# Fitting a nanobody to a greasy strand and helix on an efflux transporter

This site asks a binder to solve two problems at once. Much of the surface is oily and rewards side chains that shed water, yet polar and charged groups sit among the oily ones, and a strand offers backbone groups that can form hydrogen bonds. A good binder has to cover the first without neglecting the others.

The target is a stretch of a bacterial efflux RND transporter permease subunit, part of a family of membrane pumps that export toxic compounds. The binder is a nanobody, a single antibody domain that usually makes contact through three loops, CDR1, CDR2 and CDR3. Residues are numbered sequentially along each chain as shown.

Target sequence: PDITDNQVLVITTTPGLGAPDVERFVTIPVEQATRNIPGIKEQRSFSRFGLSLVTIVFNDQTDVYWARQQVSERLILVQQEIPKG

Starting nanobody: EVQLVESGGGLVQAGDSLRLSCTASGRTISEYLVAWFRQAPGKEREFVSVIYSGLGSTDYADSVRGRFSISADSAKNTVYLQMNSLKPEDTAVYYCAVGIYIVANGRYEPPVPGHWGQGTQVTVSS

This is the structural model for those sequences.
């Protein structure tokens, strides 16, 4: 059984930003923009130099491709807040 | 701002190899997660391969795993896609891209917002 089933990952590269800046300017905004999608079981994140990874885990009843669409739509709203790069 | 240019496409026969290049300007390509996507006529762009050379990480779509290899040459600011054992179903326009990636069940989506090259045509005849 896969322990990563029904997950959507948001991967952002941000050249030149240290981990605290990645977390503050990228990771948190992504989490905030996506936290209200119905069916979320948990969110996890990882911020490091130049990289943000937000993992959004949905309950088993949620269609993962619908979930992906929901995440994509929320990210359009937040993209002007994320540093270019 | 990063700008990307693909090259290396062409017409080949099944079983042949090609190497595609994605050269960046404006920024160092190793600072990005760089992906190749391809689009066959009448189909949506689909993920092929990704590299983040800052971490030494690569991944591949199942349809190309074992046949394609992605690498980077930071001195030339270029990402390469080595395509071996080409099949007619690999025929497509190949694009390199950077941006925000969304991955669901191992499937990468085209990045949003995305910076894309112009594309390079690969045609594999039987």
């Amino acid at each position: 059984p896969d322990i990563t089933d029904n997950q959507v990952l948001v991967i952002t590269t941000t050249p030149g930003l240290g981990a605290p800046d990645v977390e503050r300017f990228v990771t948190i905004p992504v989490e905030q923009a996506t936290r209200n999608i119905p069916g979320i079981k948990e969110q996890r994140s990882f911020s490091r130099f130049g990289l943000s990874l937000v993992t959004i885990v949905f309950n088993d009843q949620t269609d993962v491709y619908w979930a992906r669409q929901q995440v994509s739509e929320r990210l359009i709203l937040v993209q002007q807040e994320i540093p270019k790069g | 701002e990063v700008q990307l240019v693909e090259s290396g496409g062409g017409l080949v026969q099944a079983g042949d190899s090609l190497r595609l290049s994605c050269t960046a300007s404006g920024r160092t390509i190793s600072e990005y997660l760089v992906a190749w996507f391809r689009q066959a006529p009448g189909k949506e762009r689909e993920f092929v391969s990704v590299i983040y050379s800052g971490l030494g990480s690569t991944d591949y779509a199942d349809s190309v795993r074992g046949r394609f290899s992605i690498s980077a040459d930071s001195a030339k600011n270029t990402v390469y896609l080595q395509m071996n054992s080409l099949k007619p179903e690999d025929t497509a326009v190949y694009y390199c891209a950077v941006g925000i990636y969304i991955v669901a069940n191992g499937r990468y989506e085209p990045p949003v917002p995305g910076h894309w090259g112009q594309g390079t045509q690969v045609t594999v005849s039987s």

On the target, the strand from Gln7 to Thr13 lies beside a helix that includes Val64, Tyr65, Arg68, Val71, Leu75 and Gln79. Leu51 and the loop residue Pro15 add further oily surface. Structures and outcomes alike are computed: each verdict on binding rests on how the interface looked in a predicted structure, not on a measurement.

The starting nanobody had no settled placement on the target, so its own contacts could not be read reliably.

## Trial 1: Glu31 to Ala

Glu31 to Ala, in CDR1, is expected to hurt. The mutation replaced a charged side chain with a small, nonpolar one. Neither version settled into a dependable position on the target, so contacts cannot explain the result. The starting nanobody remained the best design so far.

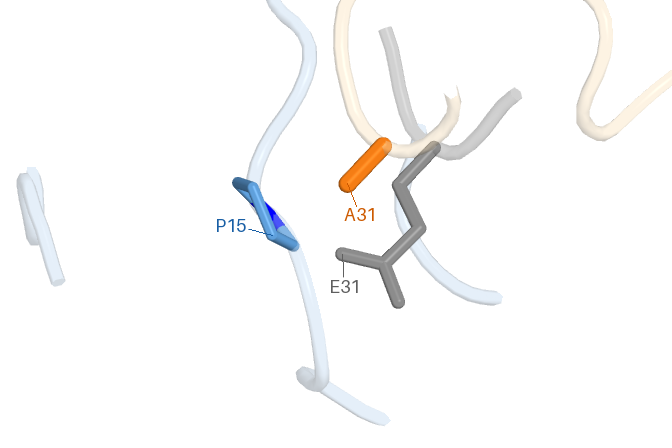
Close-up of binder Glu31 to Ala, with target residue Pro15 drawn, the old side chain in gray, the new one in orange and the target in blue. The close-ups each come from a single predicted structure, whose polar contacts are dashed; a bond that most other predictions lack is treated as absent in the text.

## Trial 2: Ile102 to Glu

Ile102 to Glu, in the long CDR3 loop, is also expected to hurt. An oily, branched side chain gave way to a negatively charged one. Again there was no reliable placement before or after, and the cause stays open. The mutation was not kept.

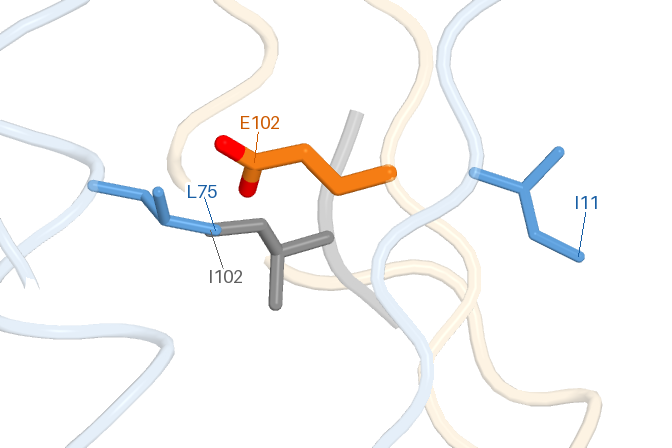
Close-up of binder Ile102 to Glu, with the old binder laid onto the new pose and target residues Ile11 and Leu75 drawn.

## Trial 3: Leu33 to Asn

Swapping Leu33 to Asn, in CDR1, is expected to hurt as well. This exchanged an oily side chain for a polar one of similar size. With both poses uncertain, the model gave no contact that could account for the drop. The starting nanobody was still the best design so far.

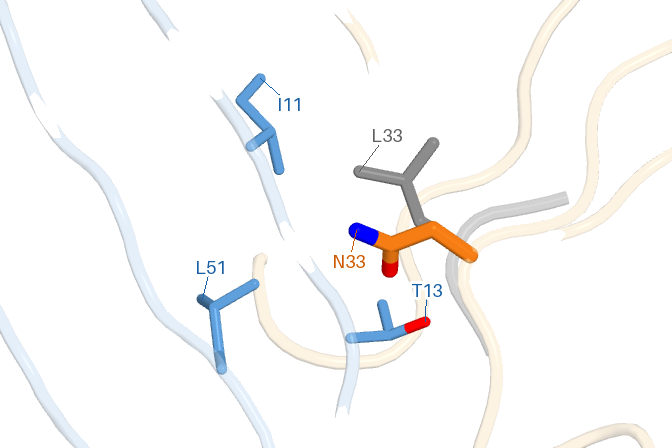
Close-up of binder Leu33 to Asn, with target residues Ile11, Thr13 and Leu51 drawn.

## Trial 4: Ala104 to Ser

Ala104 to Ser, in CDR3, is expected to make little difference. This time the variant did settle on the target: Ser104 packed against Val8 and Arg68 and formed a hydrogen bond to Arg68. The polar side chain suits the arginine, but serine is small and probably covers too little of the surface to add much. The mutation was not carried forward.

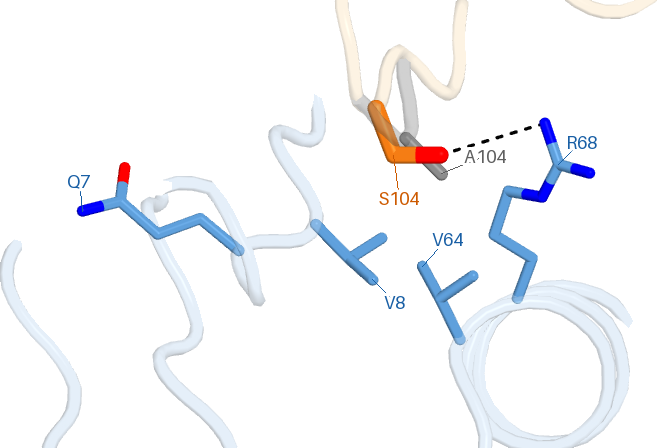
Close-up of binder Ala104 to Ser, with target residues Gln7, Val8, Val64 and Arg68 drawn.

## Trial 5: Tyr101 to Phe

Tyr101 to Phe, in CDR3, is expected to help greatly. The mutation removed a hydroxyl group and kept the aromatic ring. The new model had a readable interface, in which Phe101 and target Ile11 were joined backbone to backbone by a hydrogen bond. That bond does not involve the side chain, and the old pose was too uncertain for comparison, so the contacts do not show why losing the hydroxyl mattered. Phe101 was carried forward in the new best design so far.

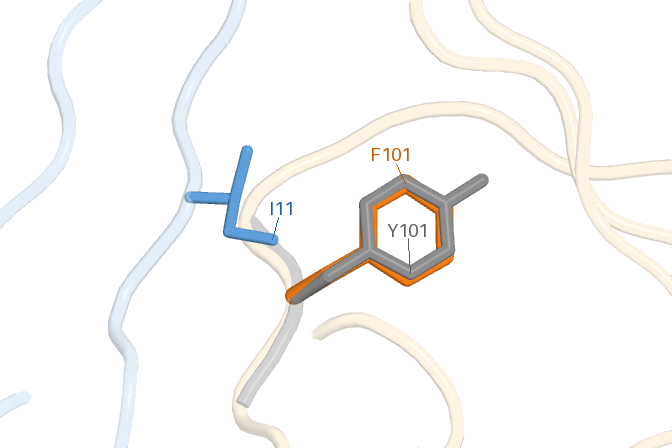
Close-up of binder Tyr101 to Phe, with target residue Ile11 drawn.

## Trial 6: Tyr52 to Ile

Tyr52 to Ile, in CDR2, is expected to hurt badly. Tyr52 had packed on Thr13 and Leu51 of the target; Ile52 kept only a marginal contact with Leu51. Binder Leu55 moved into contact with Leu51, but this evidently did not make up the loss. A likely reason is that isoleucine, though oily, is smaller than tyrosine and lacks its aromatic ring. Tyr52 was retained.

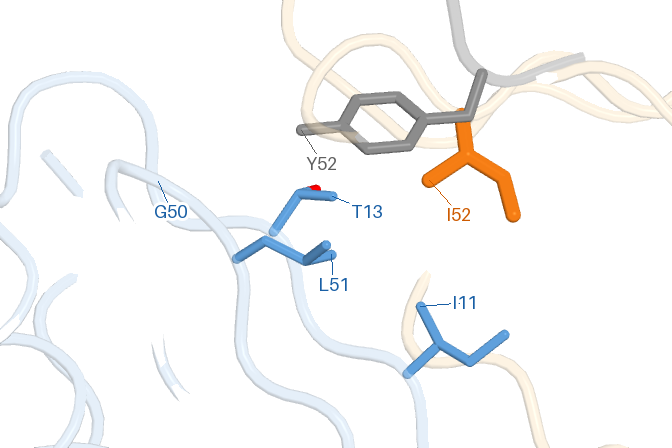
Close-up of binder Tyr52 to Ile, with target residues Ile11, Thr13, Gly50 and Leu51 drawn.

## Trial 7: Tyr32 to Asp with Gly99 to Phe

Together, Tyr32 to Asp in CDR1 and Gly99 to Phe in CDR3 are expected to hurt badly. Tyr32 had packed on Pro15, while Gly99 sat at the edge of contact with Ile11 and Thr12. The double variant had no dependable placement. A charged aspartate is a poor match for an oily proline, and phenylalanine is far bulkier than glycine, but the pair cannot show which change did the harm. Neither was kept.

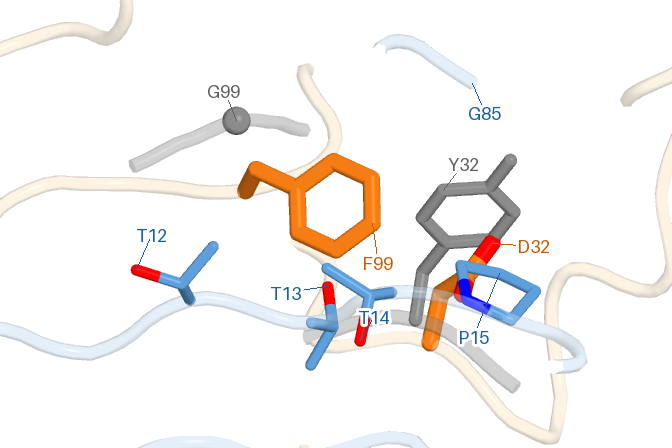
Close-up of binder Tyr32 to Asp and Gly99 to Phe, with the variant laid onto the earlier design's pose and target residues Thr12, Thr13, Thr14, Pro15 and Gly85 drawn.

## Trial 8: Tyr52 to Thr

Replacing Tyr52 with Thr is expected to hurt badly. Thr52 held no lasting contact with the target, so the packing on Thr13 and Leu51 was gone. Nearby, binder Tyr32 picked up packing on Thr13 and a hydrogen bond from its side chain to the backbone of Gly16, while Glu31 lost its packing on Pro15. The small, partly polar threonine was probably unable to replace the broad surface of tyrosine. The best design so far did not change.

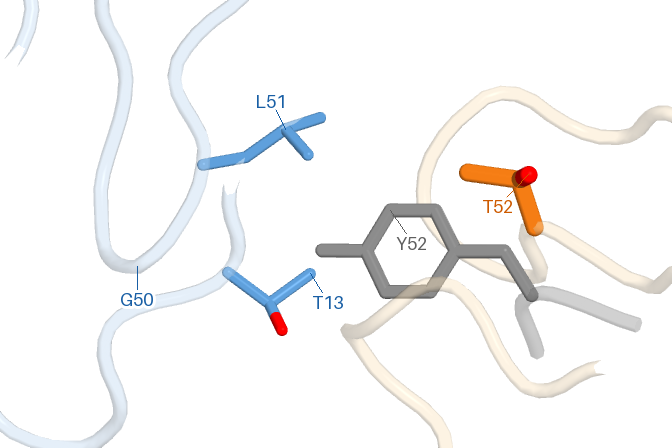
Close-up of binder Tyr52 to Thr, with target residues Thr13, Gly50 and Leu51 drawn.

## Trial 9: Glu109 to Phe

Glu109 to Phe, in CDR3, is expected to help. Glu109 had packed on target Arg68 and formed a salt bridge with it, so the mutation gave up a pairing of opposite charges. Phe109 still packed on Arg68 and added Tyr65, and binder Ile102 gained packing on Arg68 too. The aromatic ring probably repaid the lost charge pairing by covering more of this mixed surface. Phe109 joined Phe101 in the new best design so far.

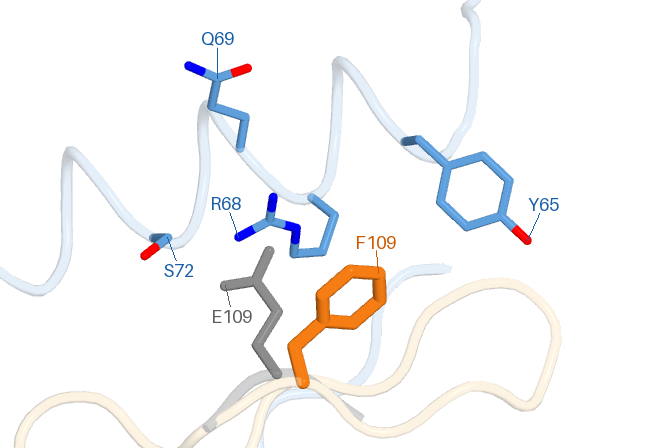
Close-up of binder Glu109 to Phe, with target residues Tyr65, Arg68, Gln69 and Ser72 drawn.

## Trial 10: Leu33 to Asn, in the improved design

Leu33 to Asn, now tried with a settled interface, is expected to hurt badly. Leu33 had packed on Ile11, and its backbone had made a hydrogen bond to Thr13. Asn33 packed on Thr13 and formed a hydrogen bond to it, but lost the contact with Ile11. Other contacts went too: Tyr52 with Leu51, Ile100 with Thr12, and Ile102 with Val71. A polar side chain is likely a poor substitute for leucine beside an oily isoleucine. Leu33 stayed.

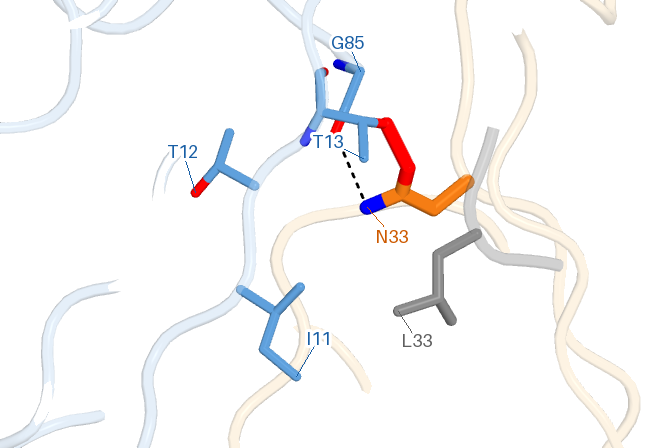
Close-up of binder Leu33 to Asn, with target residues Ile11, Thr12, Thr13 and Gly85 drawn.

## Trial 11: Gly99 to Phe

On its own, Gly99 to Phe is expected to hurt badly. Gly99 had only grazed Ile11, yet with Phe99 the model no longer found a dependable placement. The likeliest reason is size, since a large ring replaced a residue with no side chain. This mutation could therefore account for the result when it was paired with Asp32, though the effect of Asp32 remains unknown. Gly99 was kept.

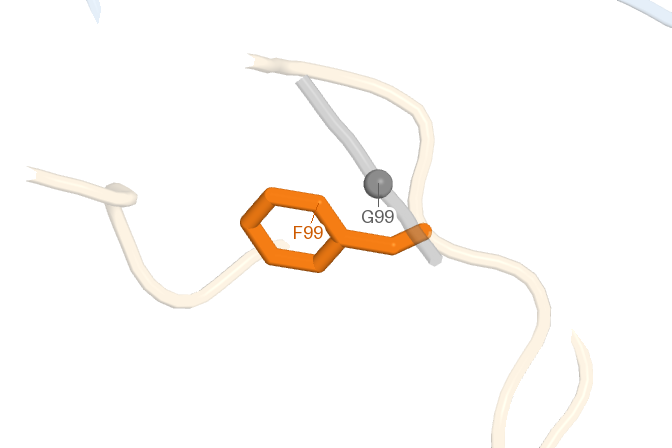
Close-up of binder Gly99 to Phe, where no target residue is close enough to be drawn.

## Trial 12: Ala104 to Ile with Pro113 to Gly

The CDR3 pair Ala104 to Ile and Pro113 to Gly is expected to help. Ala104 had packed on Arg68 alone; Ile104 packed on Val8, Val64, Tyr65 and Arg68. At the other position, packing on Gln79 shrank to a marginal touch. Val103 gained Leu9 and Ile11, while Ile100 exchanged Thr12 for Gln79. The larger oily side chain at 104 offers a plausible reason, but the two mutations were never separated. Both were carried forward in the new best design so far.

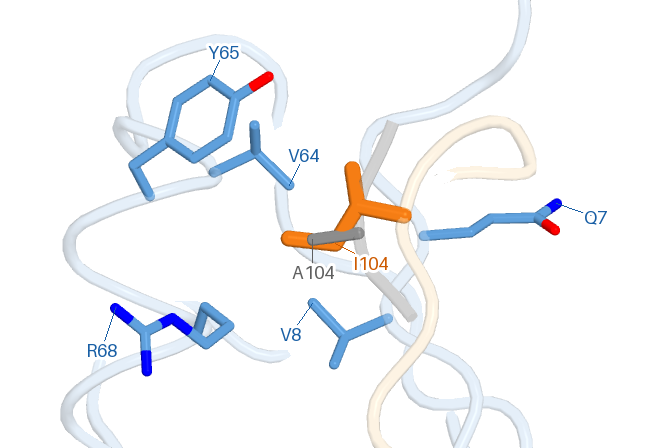
Close-up of binder Ala104 to Ile, with target residues Gln7, Val8, Val64, Tyr65 and Arg68 drawn.

## Trial 13: Tyr32 to Leu

Tyr32 to Leu is expected to change little. Both side chains packed on Pro15. This proline seems to accept an oily side chain without needing an aromatic ring. Tyr32 stayed in the best design so far.

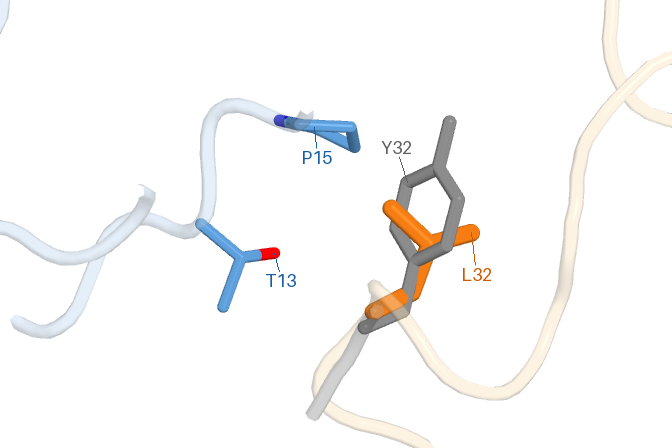
Close-up of binder Tyr32 to Leu, with target residues Thr13 and Pro15 drawn.

## Trial 14: Leu55 to Val with Gly99 to Thr

Leu55 to Val in CDR2, combined with Gly99 to Thr in CDR3, is expected to hurt badly. Leu55 had made slight contact with Arg48 and Leu51, which Val55 did not hold. Thr99 formed a backbone-to-backbone hydrogen bond with Thr13, and the backbones of Val112 and Gly113 gained hydrogen bonds to Gln79. Against that, the Leu33 backbone bond to Thr13 disappeared, as did the packing of Tyr52 on Thr13 and Ile102 on Val71. The new polar bonds probably did not repay the lost packing, but blame cannot be divided between the two mutations. Neither was kept.

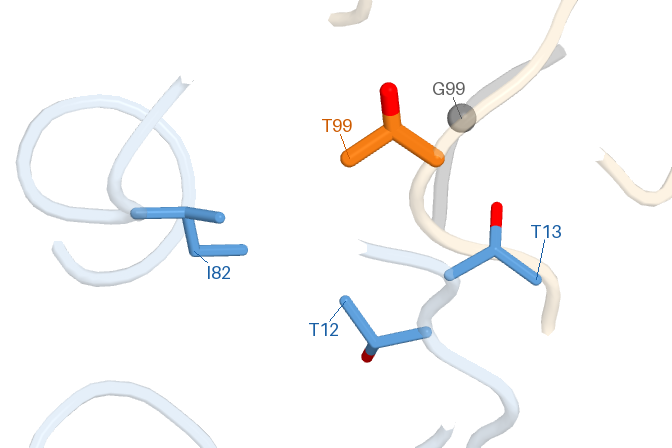
Close-up of binder Gly99 to Thr, with target residues Thr12, Thr13 and Ile82 drawn.

## Trial 15: Phe101 to Leu with Tyr108 to Met

Phe101 to Leu and Tyr108 to Met, both in CDR3, are together expected to hurt badly. Leu101 preserved the backbone-to-backbone hydrogen bond with Ile11, but Met108 lost the packing that Tyr108 had made on that same residue. The Leu33 backbone bond to Thr13 also vanished, along with Ile102's packing on Arg68 and Val71. Both mutations removed an aromatic ring, which may be the common fault, though their effects were not separated. The best design so far stood.

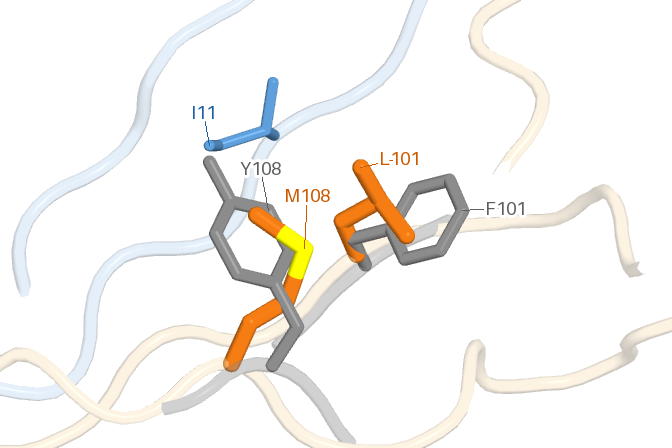
Close-up of binder Phe101 to Leu and Tyr108 to Met, with target residue Ile11 drawn.

## Trial 16: Tyr32 to Ile

Tyr32 to Ile is expected to make no real difference. Ile32 packed on Pro15, just as Tyr32 had. Another oily side chain apparently served this spot about equally well. The mutation was not carried forward.

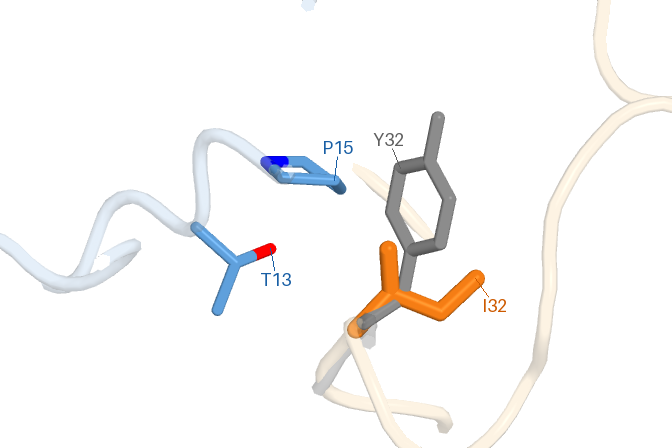
Close-up of binder Tyr32 to Ile, with target residues Thr13 and Pro15 drawn.

## Trial 17: Tyr52 to Arg with Phe101 to Val

Tyr52 to Arg in CDR2 and Phe101 to Val in CDR3 are, as a pair, expected to hurt badly. Arg52 held no lasting contact, so the packing on Thr13 and Leu51 was lost. Val101 kept the backbone bond with Ile11, yet Ile102 lost Arg68 and Val71, and Val103 lost Ile11. A charged arginine is a likely mismatch for oily Leu51, but the part played by Val101 cannot be isolated. Neither mutation was kept.

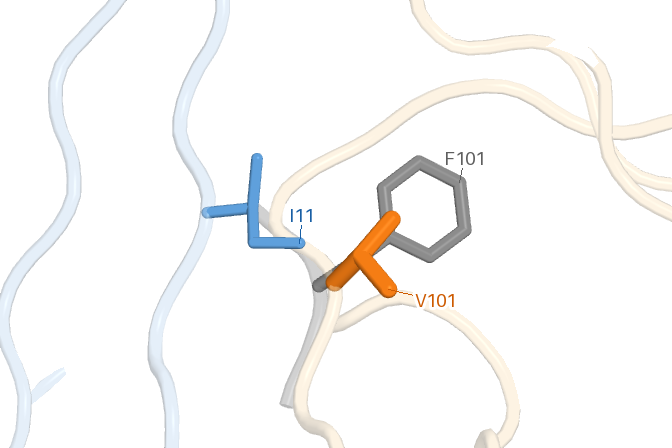
Close-up of binder Phe101 to Val, with target residue Ile11 drawn.

## The resulting design

The overall best was the design from trial 12. It carries four changes from the start, all in CDR3: Tyr101 to Phe, Ala104 to Ile, Glu109 to Phe and Pro113 to Gly. It is expected to bind far better than the starting nanobody, and its modelled placement is confident.

Final nanobody: EVQLVESGGGLVQAGDSLRLSCTASGRTISEYLVAWFRQAPGKEREFVSVIYSGLGSTDYADSVRGRFSISADSAKNTVYLQMNSLKPEDTAVYYCAVGIFIVINGRYFPPVGGHWGQGTQVTVSS

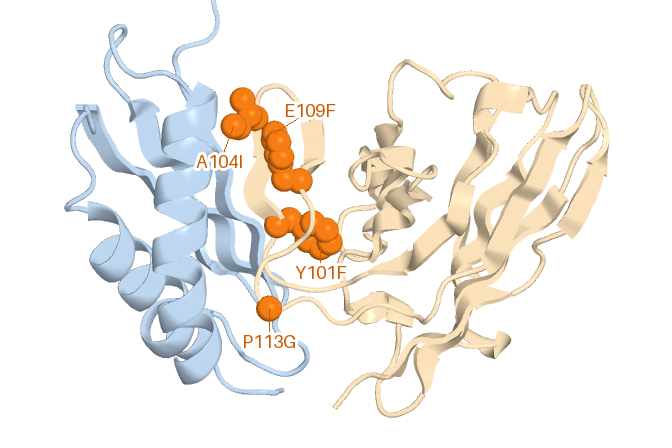
The whole modelled complex, with the target in pale blue, the binder in pale orange and the side chains that differ from the start as orange spheres.

## What this target wants from a binder

The predictions favor a CDR3 that lies across both strand and helix and presents mostly oily side chains. In the final model, Ile102 packs on Arg68, Val71, Ser72 and Leu75, Val103 on Leu9 and Ile11, and Ile104 on Val8, Val64, Tyr65 and Arg68. Glutamate at 102 is expected to hurt. At 104, serine made little difference in the starting design, while isoleucine came with a gain shared with Gly113.

Aromatic side chains are favored at particular places. Tyr52 covers Thr13 and Leu51, and isoleucine and threonine each failed to replace it; arginine also fared badly, though in a pair. Phe109 suits Tyr65 and Arg68 better than glutamate did, so a salt bridge to Arg68 is not essential. Phenylalanine is strongly favored over tyrosine at 101, for reasons the contacts leave open. Leucine and valine there did badly only in pairs, so the case against them is weaker, as is the case for Tyr108 over methionine.

In CDR1, position 33 favors leucine against Ile11, and asparagine is expected to hurt there. Position 32 is more forgiving: tyrosine, leucine and isoleucine all pack on Pro15 and come out about equal. Glu31 is best kept, although the reason is unclear.

Finally, the predictions warn against phenylalanine at Gly99. Threonine there is doubtful too, having been tried only together with Val55. The broad lesson is to protect the oily packing first, and not to expect a new hydrogen bond to make up for its loss.